Q: The target is an Activator of Hsp90 ATPase homologue 1/2-like C-terminal domain-containing protein from Balneolaceae.

Target sequence: MSRQIKQTYRIQRSTEDVFDALLTPSQICTWWFAQTAIVIPEKNGLYAITWGEDIDNPDYISIATISELIRPERLVLSDFQYHSKEGDLPFDTDLQLEFSLSKENGGTVITVLQTGFPEDESADGFYNSCVQGWTETMTSFLSVLKEKKL

Starting nanobody: QVQLQESGGGLVQAGGSLRLSCAASEHIRNLMGGGWFRQAPGKEREFVAAILTYDDSTYYADSVKGRFTISRDNAKRTQYLQMSSLKPEDTAVYYCAARHGGPGGYRESAYAYWGQGTQVTVSS

The predicted pose of the binder on its target:
Amino acid sequence: MSRQIKQTYRIQRSTEDVFDALLTPSQICTWWFAQTAIVIPEKNGLYAITWGEDIDNPDYISIATISELIRPERLVLSDFQYHSKEGDLPFDTDLQLEFSLSKENGGTVITVLQTGFPEDESADGFYNSCVQGWTETMTSFLSVLKEKKL
Amino acid sequence: QVQLQESGGGLVQAGGSLRLSCAASEHIRNLMGGGWFRQAPGKEREFVAAILTYDDSTYYADSVKGRFTISRDNAKRTQYLQMSSLKPEDTAVYYCAARHGGPGGYRESAYAYWGQGTQVTVSS
Repeated sequence: MSRQIKQTYRIQRSTEDVFDALLTPSQICTWWFAQTAIVIPEKNGLYAITWGEDIDNPDYISIATISELIRPERLVLSDFQYHSKEGDLPFDTDLQLEFSLSKENGGTVITVLQTGFPEDESADGFYNSCVQGWTETMTSFLSVLKEKKL
Repeated sequence: QVQLQESGGGLVQAGGSLRLSCAASEHIRNLMGGGWFRQAPGKEREFVAAILTYDDSTYYADSVKGRFTISRDNAKRTQYLQMSSLKPEDTAVYYCAARHGGPGGYRESAYAYWGQGTQVTVSS
């Protein structure tokens, strides 16, 4: 069995605009505070992001495969590989990340679902950090889209 | 390289107020936010408050909502935690921290910069 994180947010922007923000490298760098982003926006395409201060030596690198892309309502990222200056996670991970969008009252409801967190204690710190991390990240995402600074 | 330094801790009576400060030694590029954590003796370090750099949006642990306020002054590279209505349960070492964006993955990686901590003691 595994744990999950599921968070739902609402914003008065079209689903097309919200979905584009998830896939557009310049927008990803804005709302996710990323250093670089590379996206091949198709099934089996690359979804790769780096973070940190030094572009030649990123603090964190996340590499995933787009396992599902149904514009403008569904993006699934799978096969995550994480690279960090601080070393590997203390457990194996089969994380999957899903963004689901639907229309509501002229706006968008977006759900972030992340699955594959181990239930054992070795993953507790990582899981709790991701819960808080998604809350902060989605707050940034909504603020950026509201301001149209993408 | 970047160092965070807390100040403003001390002894305070229950119901009192205290303001913590945290200064960064230099500018941090691509900083998503700052935060405060605390650790009571024999307990795990826990989240207290965060502030995001884009628009100064704030987020608080339930245990401190309505009593604590995080803020920052970008020109001084400083963030603050204003604590009011203090309780003995707030007694802890308080750490300031700063983070880049990240996948929400490895917890220590999410907050890349940490201060040394400042003691807050709330007497009954």

How does the binder sit?

A: Numbered sequentially, its CDR1 meets target F33 and E53, CDR2 lies along the target helix bearing E136 and S143, and CDR3 reaches target W32, W51 and Y82. All structures and outcomes here are computed predictions, not measurements.

Q: What does R107L do? R107, in CDR3, rests on target S129.

A: The modelled interface improves. Leucine touches target G125 as well as S129, perhaps covering more helix surface. This mutant becomes the incumbent, the design to beat.

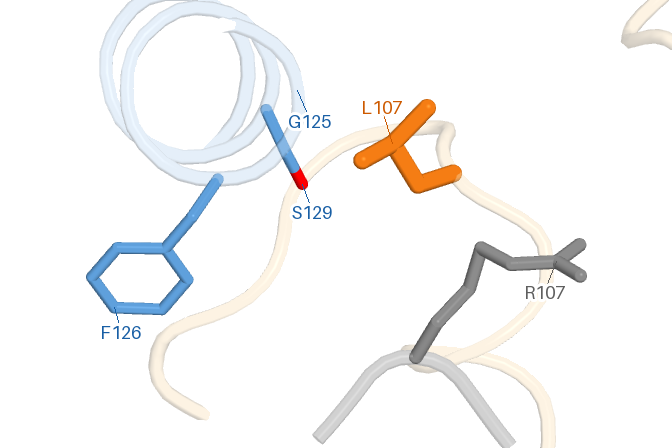
R107L near target G125, F126 and S129, with the old binder overlaid, old side chain gray, new orange and target residues blue. In every panel, a dashed line is a polar contact in that particular model; the text counts only contacts that most of the models share.

Q: And D55Y? In CDR2, D55 grazes target T139 and S143.

A: It is predicted to bind worse. The ring lies against target S143 and E147, and contacts appear elsewhere, so the contacts don't explain the loss.

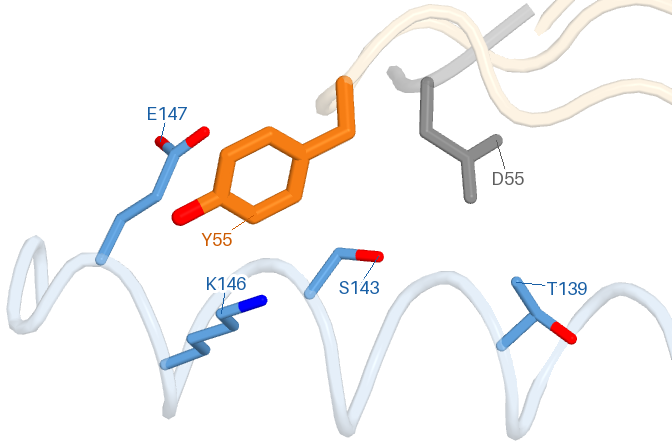
D55Y near target T139, S143 and E147.

Q: What about R99F, S109Y and Y113L in CDR3? R99 forms a salt bridge with target E136, S109's backbone hydrogen-bonds to target Y60, and Y113 brushes target E53.

A: Together they are computed to be unfavorable. F99 and Y109 only skim the target, and L113 makes no lasting contact. Losing the polar bonds is a plausible cause.

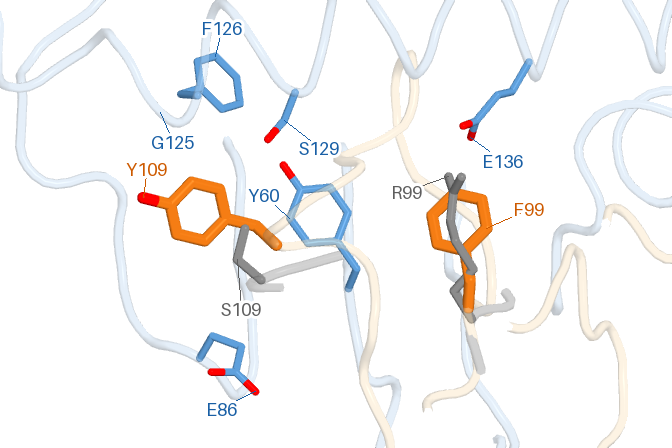
S109Y and R99F near target Y60, S129 and E136.

Q: How about L31I, G104L and L107R? L31 grazes target F33, G104 grazes target S129 and G133, and L107 covers target G125 and S129.

A: These are expected to enhance affinity, making a new incumbent. I31 still grazes target F33, L104 nestles against target Y60, F126 and S129, and the restored R107 pairs with target E86. Leucine plausibly suits those aromatic neighbors, but no edit can be credited alone.

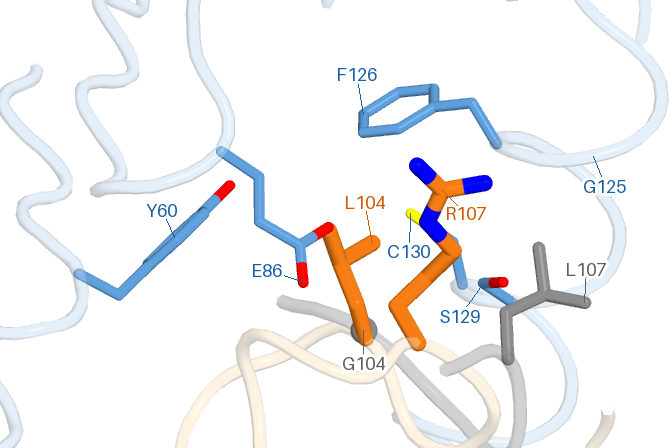
G104L and L107R near target Y60, E86, F126 and S129.

Q: What of M32L, L52K and G105Y? M32 contacts target F33, E136 and S140, L52 contacts target E136 and T139, and G105 shares a backbone hydrogen bond with target S129.

A: The modelled interface deteriorates sharply, leaving no reliable placement. Branching at 32, charge at 52 or bulk at 105 could each be responsible.

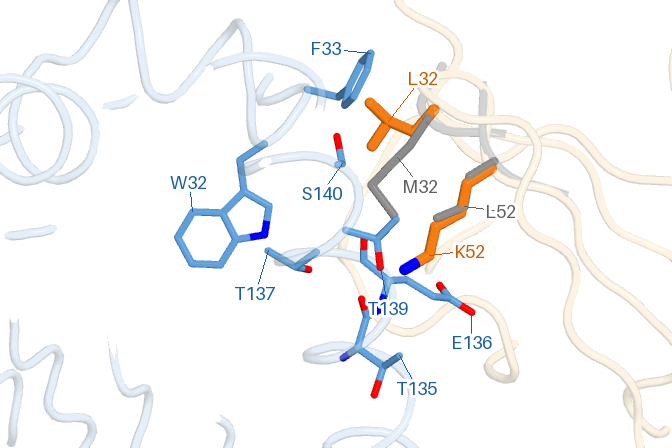
M32L and L52K on the incumbent's pose, near target F33, E136 and T139.

Q: And S57I? This CDR2 serine lightly touches target T139.

A: Predicted binding is essentially unchanged, so the incumbent stays. Isoleucine sits more firmly on target T139, but binder Y59 leaves target Q132, and the various shifts may cancel.

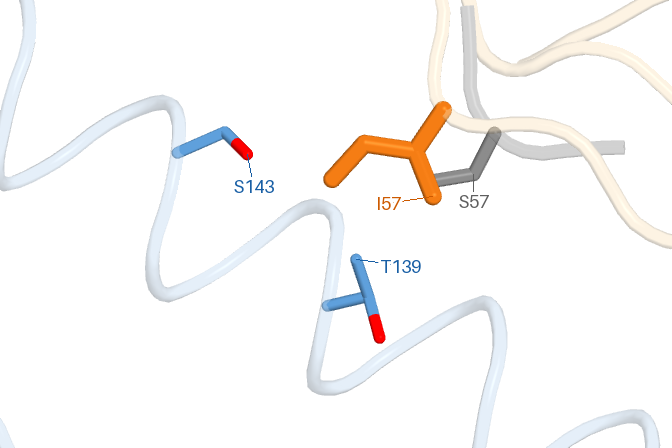
S57I near target T139 and S143.

Q: What about N30V, G101F and P103W? N30 brushes target F33 and E53, G101's backbone hydrogen-bonds to target W32 and W51, and P103 rests against target W51 and Y60.

A: The mutant is predicted to bind far worse, with no dependable pose. The large rings may crowd a loop that lies close to the target's aromatics.

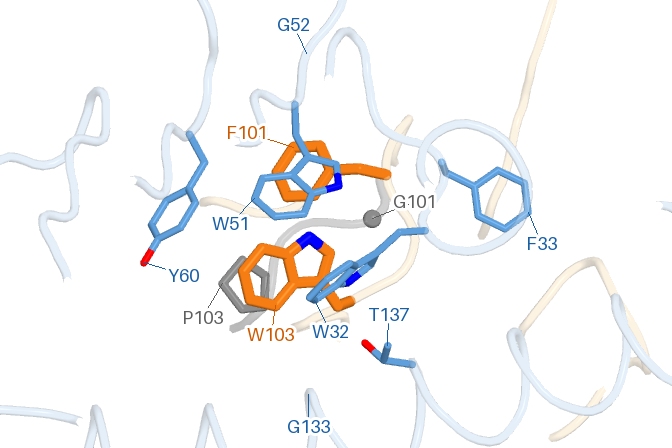
P103W and G101F on the incumbent's pose, near target W32, W51 and Y60.

Q: How do M32K, H100N and L104G fare? M32 meets target F33, E136 and S140, H100 meets target W51, and L104 meets target Y60, F126 and S129.

A: They are expected to reduce affinity greatly, and the binder's position becomes uncertain. Earlier designs docked with G104, which casts suspicion on the other edits, especially a charge beside target F33.

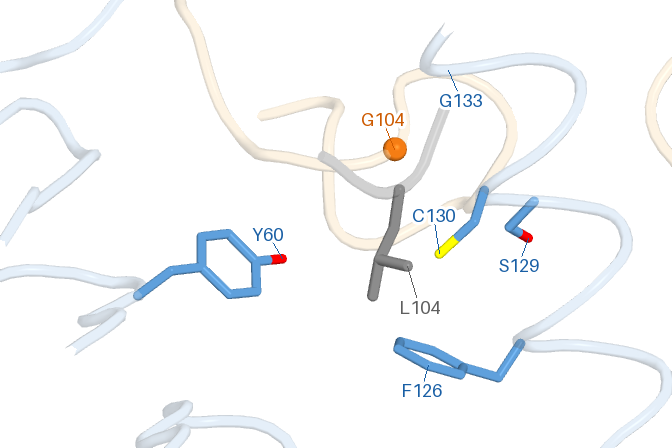
L104G near target Y60, F126 and S129.

Q: And G102M? G102 just reaches target W51.

A: It is computed to be strongly unfavorable. Methionine contacts target W51 and Y60, while binder P103 loses the latter. The loop probably needs glycine's smallness or backbone freedom here.

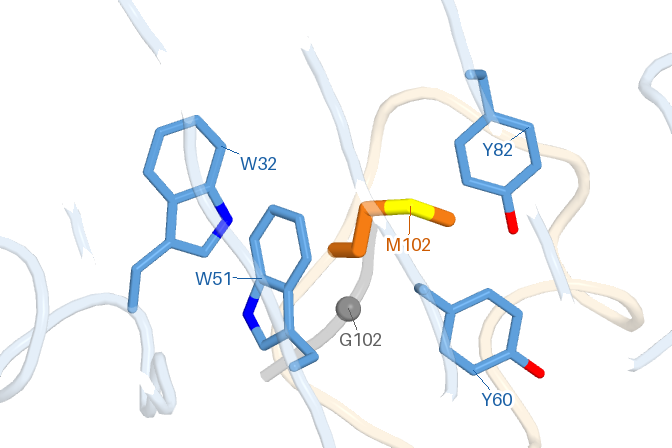
G102M near target W32, W51 and Y60.

Q: What does M32F do? M32 sits among target F33, E136 and S140.

A: This edit alone makes the modelled interface deteriorate severely, and no convincing pose remains. Leucine and lysine here also appeared in much poorer mutants, suggesting the site prefers a flexible, unbranched, nonpolar chain.

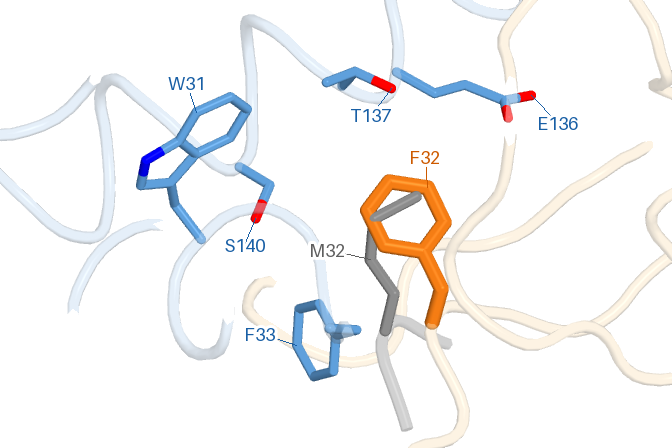
M32F near target F33, E136 and S140.

Q: What of L52K, D55T and E108R? L52 touches target E136 and T139, D55 hydrogen-bonds to target S143, and E108 lies near the like-charged target E86.

A: Predicted binding is much worse, without a trustworthy placement. Any relief of repulsion at 108 seems outweighed. L52K recurs in a large loss, though never alone.

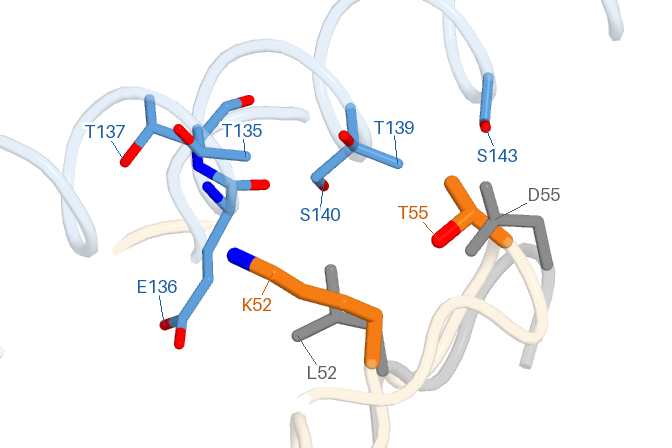
L52K and D55T on the incumbent's pose, near target E136, T139 and S143.

Q: How about I31R, R99F and G105L? I31 skims target F33, R99 pairs with target E136, and G105 bonds to target S129's backbone.

A: A steep reduction in affinity is expected, and the docking is unresolved. An earlier R99F mutant kept its pose, so charge at 31 or a side chain at 105, close against the helix, may add to the damage.

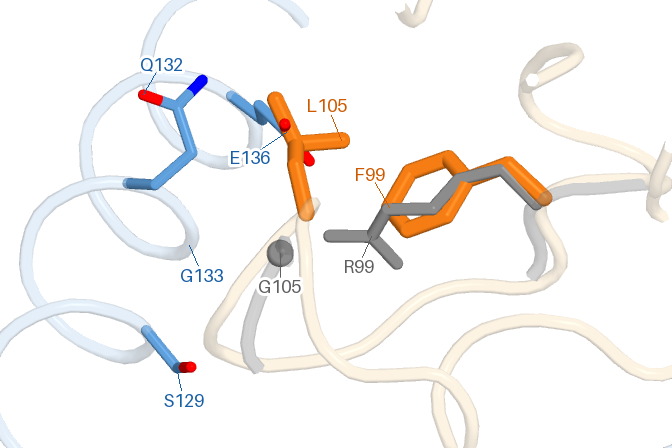
G105L and R99F on the incumbent's pose, near target S129, G133 and E136.

Q: And Y113F? Y113 leans on target E53.

A: The edit is computed to be neutral, and the incumbent stands. Phenylalanine keeps that contact, so the hydroxyl appears dispensable.

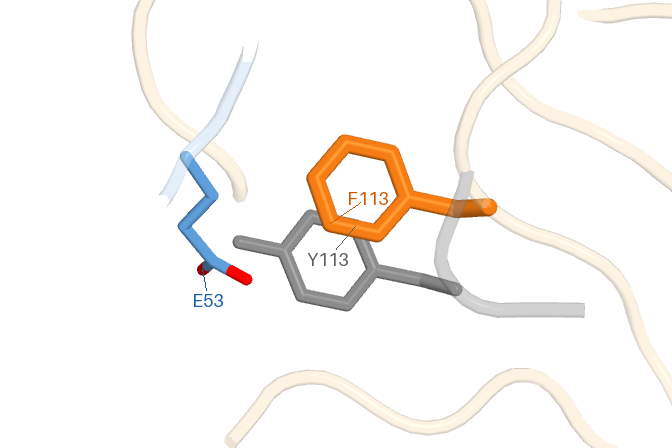
Y113F near target E53.

Q: What about D55Y, P103G and Y106E? D55 hydrogen-bonds to target S143, P103 touches target W51 and Y60, and Y106 lies against target Q132 and hydrogen-bonds to it.

A: The modelled interface deteriorates badly, with no credible pose. D55Y alone cost less in an earlier design, so losing proline's rigidity or tyrosine's ring probably contributes.

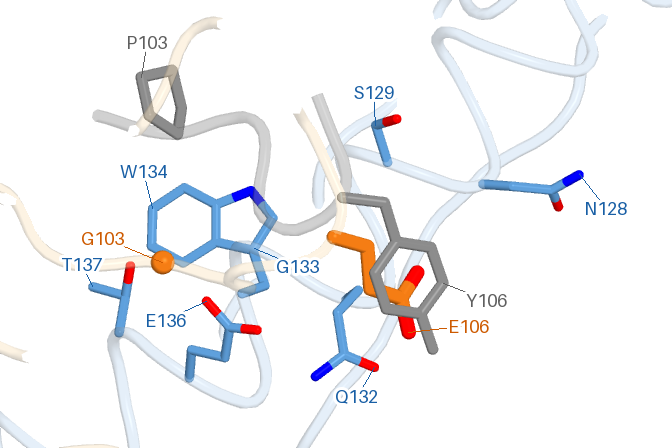
P103G and Y106E on the incumbent's pose, near target S129, Q132 and E136.

Q: What does Y54S do? In CDR2, Y54 contacts target F33, S143, V144 and K149.

A: It is predicted to bind far better and becomes the incumbent. Serine hydrogen-bonds to target S140, and its backbone to target S143, while binder N30 gains a bond to target A34's backbone. The smaller residue may let both loops settle closer.

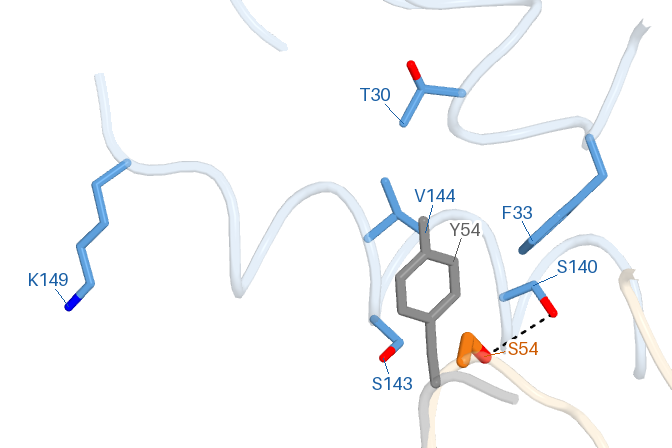
Y54S near target F33, S140, S143 and V144.

Q: Which design is best overall?

A: That Y54S mutant, which also carries L31I and G104L and is predicted to bind far better than the start.

Final sequence: QVQLQESGGGLVQAGGSLRLSCAASEHIRNIMGGGWFRQAPGKEREFVAAILTSDDSTYYADSVKGRFTISRDNAKRTQYLQMSSLKPEDTAVYYCAARHGGPLGYRESAYAYWGQGTQVTVSS

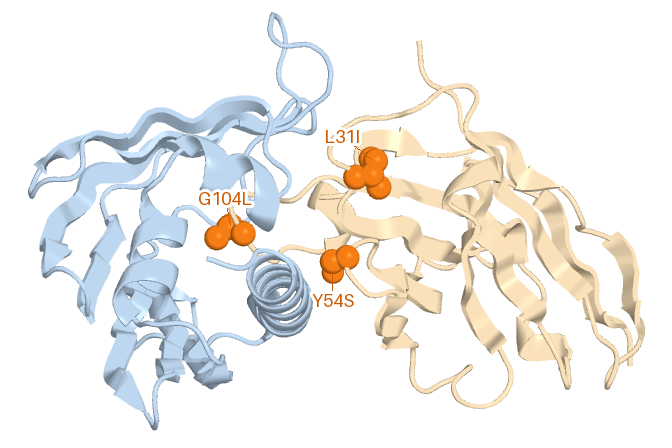
The final complex, target pale blue and binder pale orange, with side chains that differ from the start as orange spheres.

Q: What does this target want from a binder?

A: Along the target helix from E136 to S143, the predictions favor methionine at binder position 32 and a small polar residue at 54. They also support keeping L52, D55 and the R99 salt bridge to target E136, though L52 and R99 change only alongside other edits.

In CDR3, they favor compact G101, G102 and P103 against target W32 and W51, then a hydrophobic L104, which ends up among target Y82, L89 and F126, and glycine at 105. Of these, only G102 is tested alone.

Positions 57 and 113 tolerate the substitutions tried. Avoid aromatic rings at 32, 54 and 55 and bulk at 102, even where they offer extra contact.